Side-chain replacements in a nanobody against a plant PRORP repeat region

The target was the pentacotripeptide-repeat region of a PRORP domain-containing protein from malvids.

Target sequence: MNVLLQAAPAYSNGVKPDVVTYTILMKALIRVDKFHKVPAVYEEMILSGCTPDRKARAMLRSALRYIKQAVKS

Starting nanobody (the binder), numbered sequentially along the chain: QVQLVESGGGLVQAGGSLRLSCAASGFTLDDVLEWWYRQAPGKEREWVAAIYSGGGPTWYADSVKGRFTISRDNAKNTVYLQMNSLKPEDTAVYYCNVFILYDDDSDERYWGQGTQVTVSA

Predicted starting complex, target first:
């Protein structure tokens, strides 16, 4: 499912995704418990030239925390 | 002071293999996200692999999936990138990058100096 952003109409049309697009995708992944996909989406945001805001960093921290706990169990 | 030192690059024929190392000093690779990036001449930098040191999940770019394997050795505080079935398009300077996200939502990134990988036809 890491290709959800790449399949988005704006991305497919050559329009660069913005911070809001990446943040919406990160939120959607968290809501469906796909925490392990969040770090790659975050990094793609940076590579696209977007600057993560504090909300985006908080979502990444939440995903990493969940991943750490899931592996430990 | 944090230092990351890459090693293991070199010249190899297409179809060959190399293993890159990223040795960390000045901090422990606990609970950090380690990325391998590469940048070919005239190209933009891209990530190719990542590992979360706190739990072991890995990520790969589609262009290297199935050929590259990222791993870590906690005892040596070192992350490795095993690169198999190398192609000329894998030619680049490879950088390791450590991303640390702190409890106050601040972050830091550290980069190594890079190691050259050249794949000849």
């Amino acid at each position: 499912m890491n290709v959800l952003l790449q399949a988005a109409p704006a991305y497919s049309n050559g329009v660069k995704p913005d911070v809001v697009t990446y943040t919406i995708l990160m939120k959607a992944l968290i809501r469906v418990d796909k925490f392990h996909k969040v770090p790659a989406v975050y990094e793609e945001m940076i590579l696209s030239g977007c600057t993560p805001d504090r909300k985006a960093r908080a979502m990444l921290r939440s995903a990493l925390r969940y991943i750490k706990q899931a592996v430990k169990s | 002071q944090v230092q990351l030192v890459e090693s293991g690059g070199g010249l190899v024929q297409a179809g060959g293999s190399l293993r890159l190392s990223c040795a960390a000093s000045g901090f422990t690779l606990d609970d950090v996200l380690e990325w391998w990036y590469r940048q070919a001449p005239g190209k933009e930098r891209e990530w190719v692999a990542a590992i979360y040191s706190g739990g072991g999940p890995t990520w790969y770019a589609d262009s290297v999936k199935g050929r590259f394997t990222i791993s870590r050795d906690n005892a040596k505080n070192t992350v490795y990138l095993q690169m198999n079935s190398l192609k000329p398009e894998d030619t680049a300077v490879y950088y390791c990058n450590v991303f640390i996200l702190y409890d106050d939502d601040s972050d830091e990134r550290y980069w190594g100096q890079g190691t050259q990988v050249t794949v000849s036809a």

All structures and binding outcomes below came from computation, and none was measured in an experiment.

Round 1 changed the binder's CDR3, with D to S at position 103 and R to D at position 109. The pair was predicted to impair binding relative to the starting design, which stayed the reference, meaning the best design so far. Binder D103 had only grazed target R61, whereas R109 had formed a salt bridge with target E43. The variant could not be placed reliably on the target. Putting one acid opposite another was the likelier problem, though the two replacements were not tested apart.

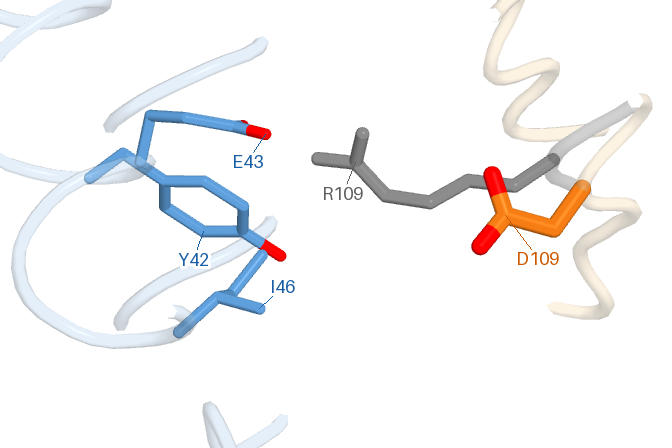
R to D at binder position 109 near target Y42, E43 and I46, with the variant laid onto the earlier pose, the old side chain gray, the new one orange and target residues blue. The close-ups each come from a single predicted structure, whose polar contacts are dashed; the description keeps to bonds found in a majority of the models.

Round 2 combined Y to F at position 52 in CDR2 with D to E at 105 and D to Q at 107 in CDR3. The predicted effect was positive, and this variant became the reference. Binder F52 lay against target L64, I67 and K68 just as the tyrosine had, so those contacts did not need the hydroxyl. E105 moved its salt bridge from target R61 to R54, while binder D104 took over the R61 bridge and a backbone hydrogen bond to target R57, and also met A58. Where D107 had hardly reached the target, Q107 hydrogen-bonded to its Y42 and rested on R57. The longer, neutral amide may have suited that spot, but the credit belonged to the three together.

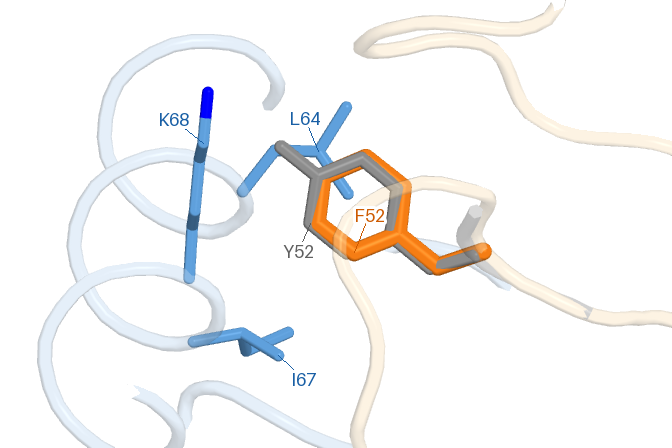
Y to F at binder position 52, with target L64, I67 and K68.

Round 3 tried I to L at position 100 and E to G at position 105, both in CDR3. These were predicted to destabilize the complex greatly. Binder I100 had made no consistent contact, but E105 had held target R54 through packing and a salt bridge. No trustworthy pose emerged. Glycine removed the charge and may also have loosened the loop, although an indirect effect from position 100 could not be excluded.

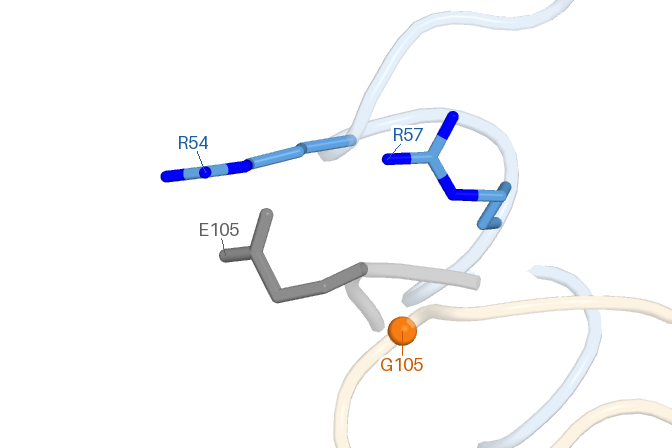
E to G at binder position 105, with target R54 and R57.

In round 4 the replacements were W to R at position 35, G to E at 54 and D to P at 103. The predicted effect was strongly negative. Binder W35, in CDR1, had laid its ring against target P39 and E43, while G54 in CDR2 and D103 sat at the fringe of the interface. The model found no convincing arrangement for the variant. Losing the broad tryptophan surface was a plausible cause, and replacing a glycine or adding a proline could also have strained the loops.

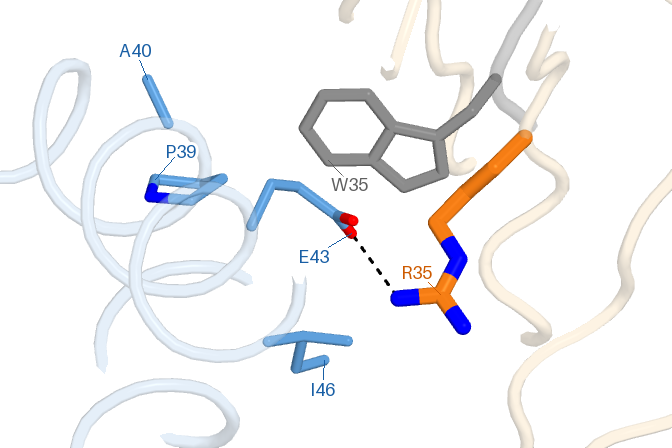
W to R at binder position 35, with target P39, A40, E43 and I46.

Round 5 paired L to Q at position 33 in CDR1 with G to P at position 55 in CDR2, and was predicted to impair binding severely. Binder L33 had nestled against target L60 and L64, and G55 had only skimmed target I67 and V71. The variant's position on the target was uncertain. A polar amide was probably a poor partner for two leucines, and proline cannot adopt many of the backbone angles open to glycine.

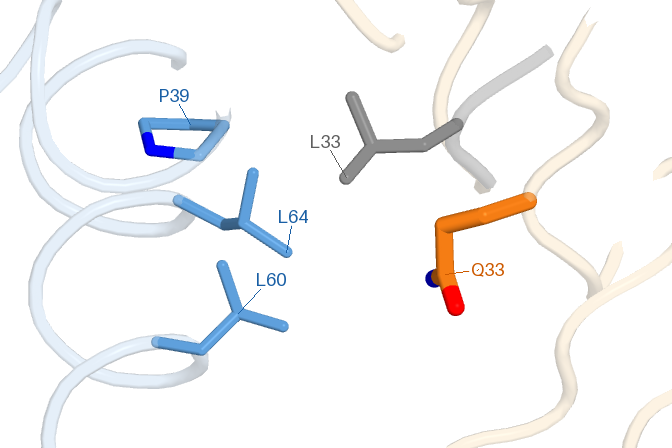
L to Q at binder position 33, with target P39, L60 and L64.

Round 6 brought F to A at position 52, G to L at 56 and S to T at 106. Together they were predicted to destabilize the complex by a wide margin, and no dependable pose was found. Binder F52 had covered target L64, I67 and K68, a stretch of helix that alanine would be too short to span. G56 had lain just within reach of target V71, so leucine might have crowded it, while S106 had no lasting contact to lose.

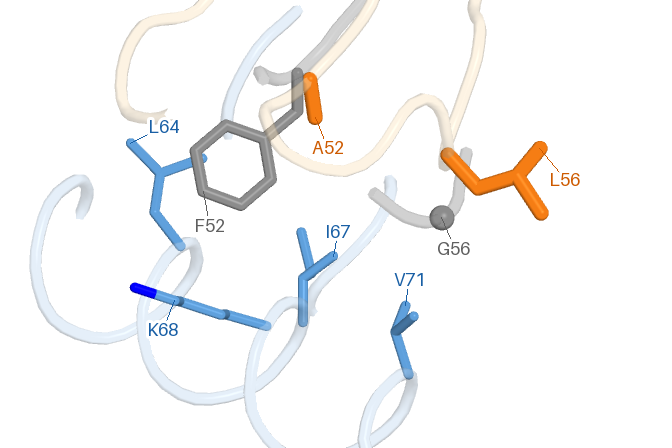
F to A at binder position 52 and G to L at 56, laid onto the earlier pose, with target L64, I67, K68 and V71.

Round 7 introduced F to L at position 99 and D to N at position 103, both in CDR3. This was predicted to improve binding greatly, and the variant became the reference. Binder F99 had packed against target Y42 and L60, whereas L99 kept only Y42. N103 brushed target R61 much as the aspartate had. These contacts did not explain the gain. A smaller residue at 99 may have let the surfaces settle together, or one less negative charge may have suited an acidic loop.

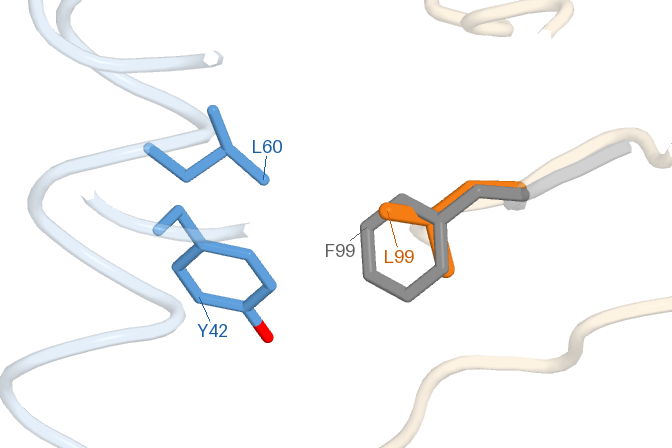
F to L at binder position 99, with target Y42 and L60.

Round 8 made three replacements, P to F at position 57, L to Y at 101 and S to R at 106, and their predicted effect was strongly negative. Binder F57 reached target I67 and V71 more fully than the proline had. In CDR3, Y101 gained a hydrogen bond to target R61 but gave up the leucine's contact with L60, and R106 found no regular partner. Binder D104 and E105 also lost their packing against target A58 and R54, respectively. The added bulk may have displaced CDR3, and a new arginine could have been unwelcome near an arginine-rich helix.

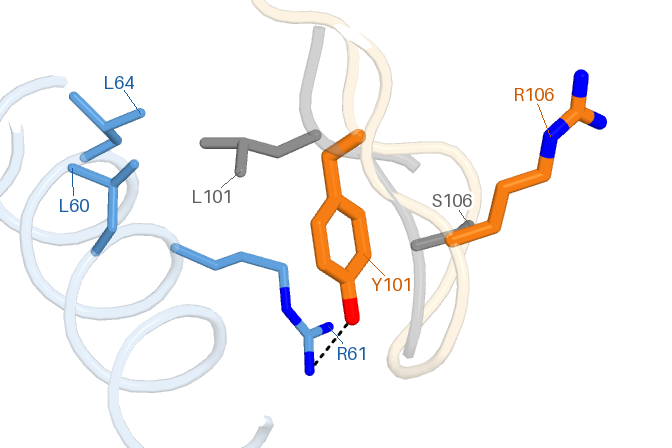
L to Y at binder position 101 and S to R at 106, with target L60, R61 and L64.

For round 9, CDR3 received L to G at position 99, Q to K at 107 and R to E at 109. The set was predicted to impair binding badly, leaving no credible pose. Binder L99 and Q107 had both engaged target Y42, with Q107 also against R57, and R109 had paired with target E43. Each change had a possible cost: glycine left a gap, lysine brought positive charge toward an arginine, and glutamate faced another acid, echoing round 1.

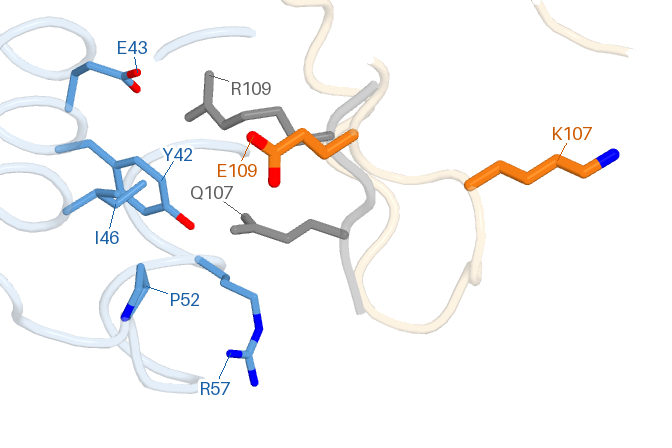
Q to K at binder position 107 and R to E at 109, laid onto the earlier pose, with target Y42, E43, I46, P52 and R57.

Round 10 tested W to F at position 35, L to I at 99 and E to R at 105. The complex was predicted to be heavily destabilized, and its geometry could not be settled. The most obvious suspect was the charge reversal, since binder E105 had been paired with target R54. Still, the smaller ring at 35 could have covered less of target P39 and E43, and isoleucine, which branches closer to the backbone than leucine, could have fitted differently beside target Y42.

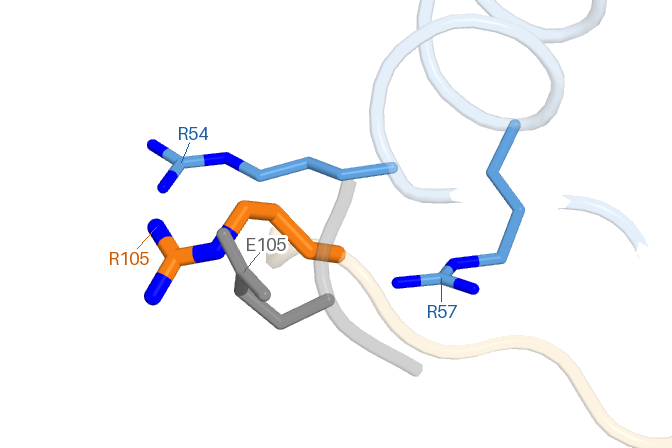
E to R at binder position 105, with target R54 and R57.

Round 11 used W to K at position 35 and P to S at position 57. The predicted effect was negative and large. The nanobody adopted a different pose, in which K35 left the tryptophan's site on target P39 and E43, touched V71 and hydrogen-bonded to the backbone of target A70, V71 and S73. Binder S57 lay loosely near target L64, whereas the proline had been near H36 and I67. That lysine did not simply pair with E43 suggested that this site called for a broad ring more than a complementary charge.

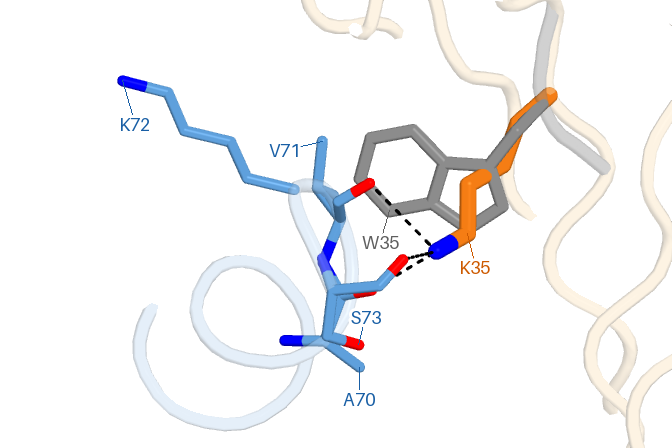
W to K at binder position 35, with the old binder laid onto the new pose and target A70, V71, K72 and S73 drawn.

Round 12 took P to A at position 57 and E to D at position 105. The pair was predicted to stabilize the complex and was carried forward in the new reference. Binder A57 remained marginal, just touching target I67. D105 gave up the glutamate's bridge to target R54 for one to R61, packed against A58 and hydrogen-bonded through its backbone to R57. Binder D104 shifted its backbone bond from target R57 to R54, and L101 gained target L64, although F52 lost I67 and L99 eased away from Y42. The shorter acid may have seated this version of CDR3 better. Since the opposite swap had been part of the gain in round 2, the preferred length probably depended on the accompanying replacements.

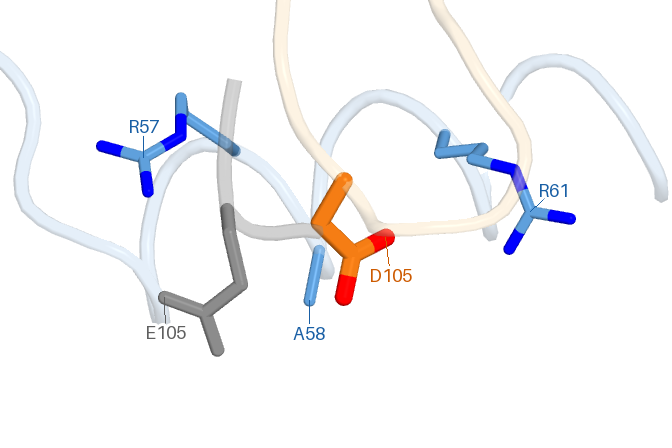
E to D at binder position 105, with the old binder laid onto the new pose and target R57, A58 and R61 drawn.

Round 13 involved N to W at position 103 and R to K at position 109, which were predicted to impair binding substantially. Binder K109 preserved the salt bridge to target E43 and added contact with I46, while W103 stayed as peripheral to target R61 as the asparagine had been. Binder L99 regained target Y42, but L101 lost L64 and D104 lost its backbone bond to R54. A subtle shift of the loop may have been responsible. Keeping the charge pair was not enough to protect this variant.

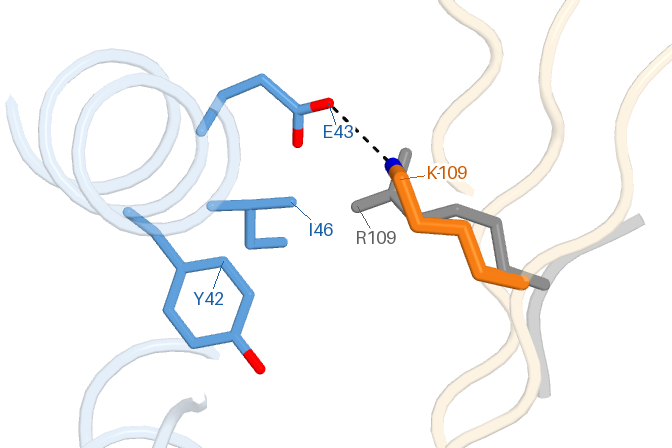
R to K at binder position 109, with target Y42, E43 and I46.

In round 14, F to Y at position 52 and L to F at position 99 restored two starting residues. The predicted effect was sharply negative. Both made more contacts: binder Y52 met target I67 and K68 as well as L64, and F99 pressed on target Y42 and L60, which the leucine had only approached. Meanwhile, binder L101 lost target L64, D104 lost its bond to R54, and D105 lost A58. The larger side chains may have gained their own contacts at the expense of the rest of CDR3, a reading consistent with round 7.

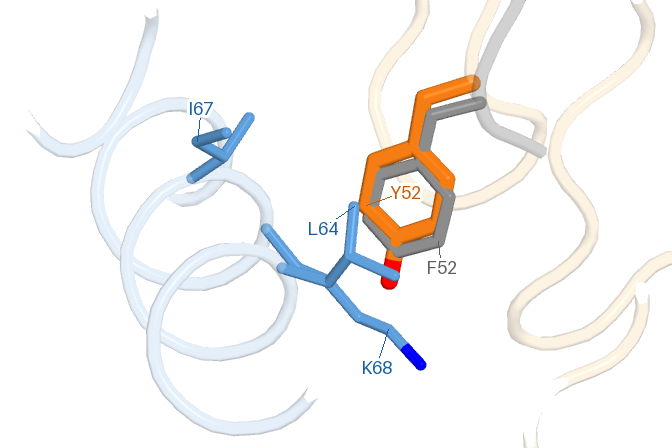
F to Y at binder position 52, with target L64, I67 and K68.

Round 15 joined F to Y at position 52 with D to P at position 104, and was predicted to destabilize the complex considerably. This time binder Y52 packed only against target L64, like the phenylalanine. P104 lost the backbone hydrogen bond to target R54. Binder D105 picked up a salt bridge to that arginine but lost its hold on target R57 and A58, and the bridge from binder D31 to target K68 disappeared. Proline restricts the backbone and may have reshaped the loop, though the tyrosine could have contributed.

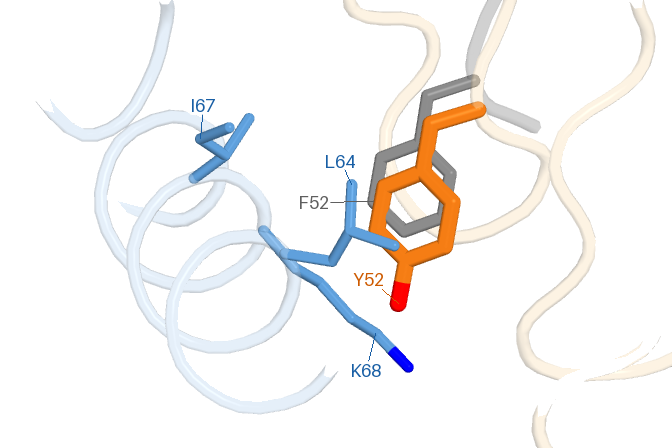
F to Y at binder position 52, shown beside target L64, I67 and K68.

Round 16 comprised A to P at position 57, N to D at 103 and Q to H at 107. Binding was predicted to be markedly impaired. Binder P57 stayed at the edge of the interface, and D103 formed a salt bridge with target R61. H107 kept the hydrogen bond to target Y42 and the contact with R57, adding packing on Y42 and L60. The one loss was the backbone bond from binder D104 to target R54. The contacts gave no clear explanation, although that bond had also vanished in rounds 13 to 15.

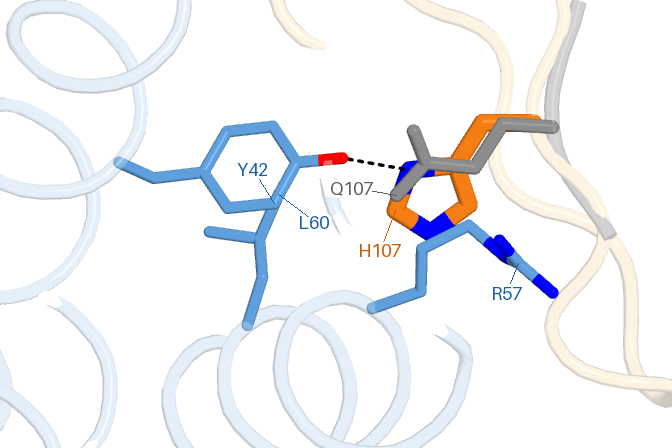
Q to H at binder position 107, with target Y42, R57 and L60.

Round 17 applied N to L at position 103, D to E at 105 and S to R at 106. The predicted effect was negative. Binder L103 remained on the margin by target R61, and R106 again had no stable partner. E105 retained the backbone bond to target R57 but lost the R61 salt bridge and the A58 contact, while binder L101 came away from target L60, R61 and L64. The loop appeared to have lifted off the helix, for which any of the three could have been responsible.

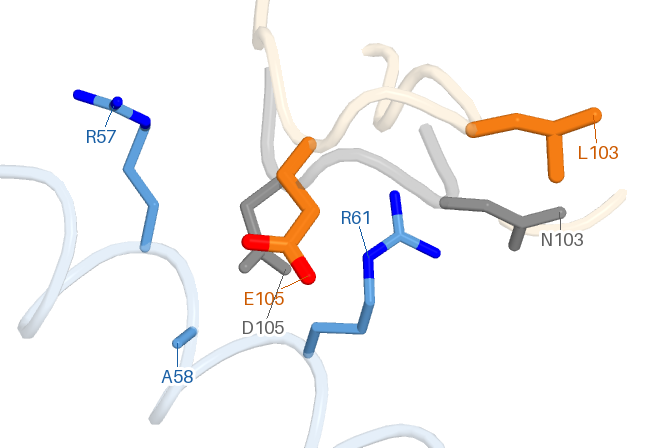
D to E at binder position 105 and N to L at 103, with target R57, A58 and R61.

Round 18 put together W to R at position 35 and F to M at position 52. They were predicted to destabilize the complex severely, and the variant had no well-defined pose. Binder W35 had rested on target P39 and E43, and F52 on target L64. Exchanging both rigid rings for flexible chains probably removed surfaces that helped position the nanobody.

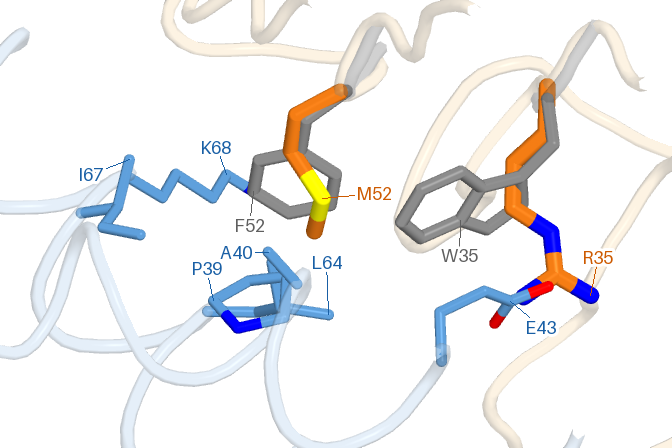
W to R at binder position 35 and F to M at 52, laid onto the earlier pose, with target P39, A40, E43, L64, I67 and K68.

The best design overall was the reference from round 12, predicted to improve binding greatly over the start, with moderate confidence in its modelled interface. It carried F52, A57, L99, N103 and Q107, while position 105 had returned to its original aspartate.

Final sequence: QVQLVESGGGLVQAGGSLRLSCAASGFTLDDVLEWWYRQAPGKEREWVAAIFSGGGATWYADSVKGRFTISRDNAKNTVYLQMNSLKPEDTAVYYCNVLILYNDDSQERYWGQGTQVTVSA

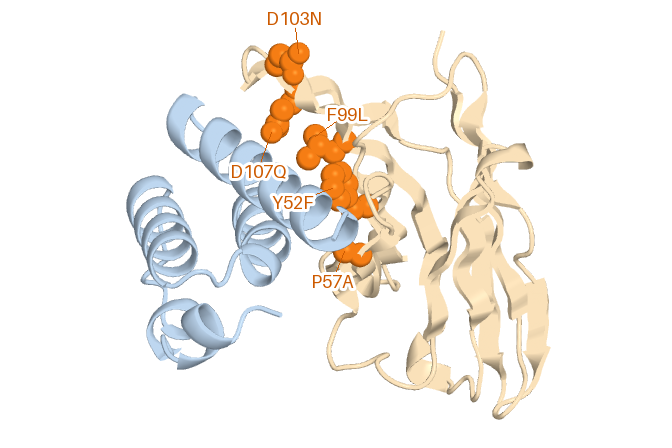
The whole final complex, with the target pale blue, the binder pale orange and the side chains that differ from the start as orange spheres.

Taken together, the predictions favored aromatic cover over the target's helix from H36 to L47. Binder W35 lay on target P39 and E43, and every variant that replaced it fared much worse, though always with other changes present. Binder Y37, W47 and W59, which were never varied, added packing and hydrogen bonds to target E43, E44 and the H36 backbone, respectively. Binder R109 supplied a positive partner for target E43. Around target L60 and L64, the favored residues were hydrophobic, namely binder L33, F52 and L101, with binder D31 pairing with target K68 nearby.

Along target R54, R57 and R61, the predictions favored an acid at binder position 105 and a CDR3 backbone able to hydrogen-bond to all three arginines, through D104, D105 and Y102. They also favored a neutral Q107 facing target Y42 and the modestly sized A57, L99 and N103. They disfavored variants with an acid at 109, added positive charge at 105 to 107, new prolines in the loops, or loss of the ring at 35 or 52. Because replacements always came in groups, these preferences were inferences, but extra local contacts repeatedly failed to pay off when CDR3 lost part of its fit along the target's arginine-rich helix.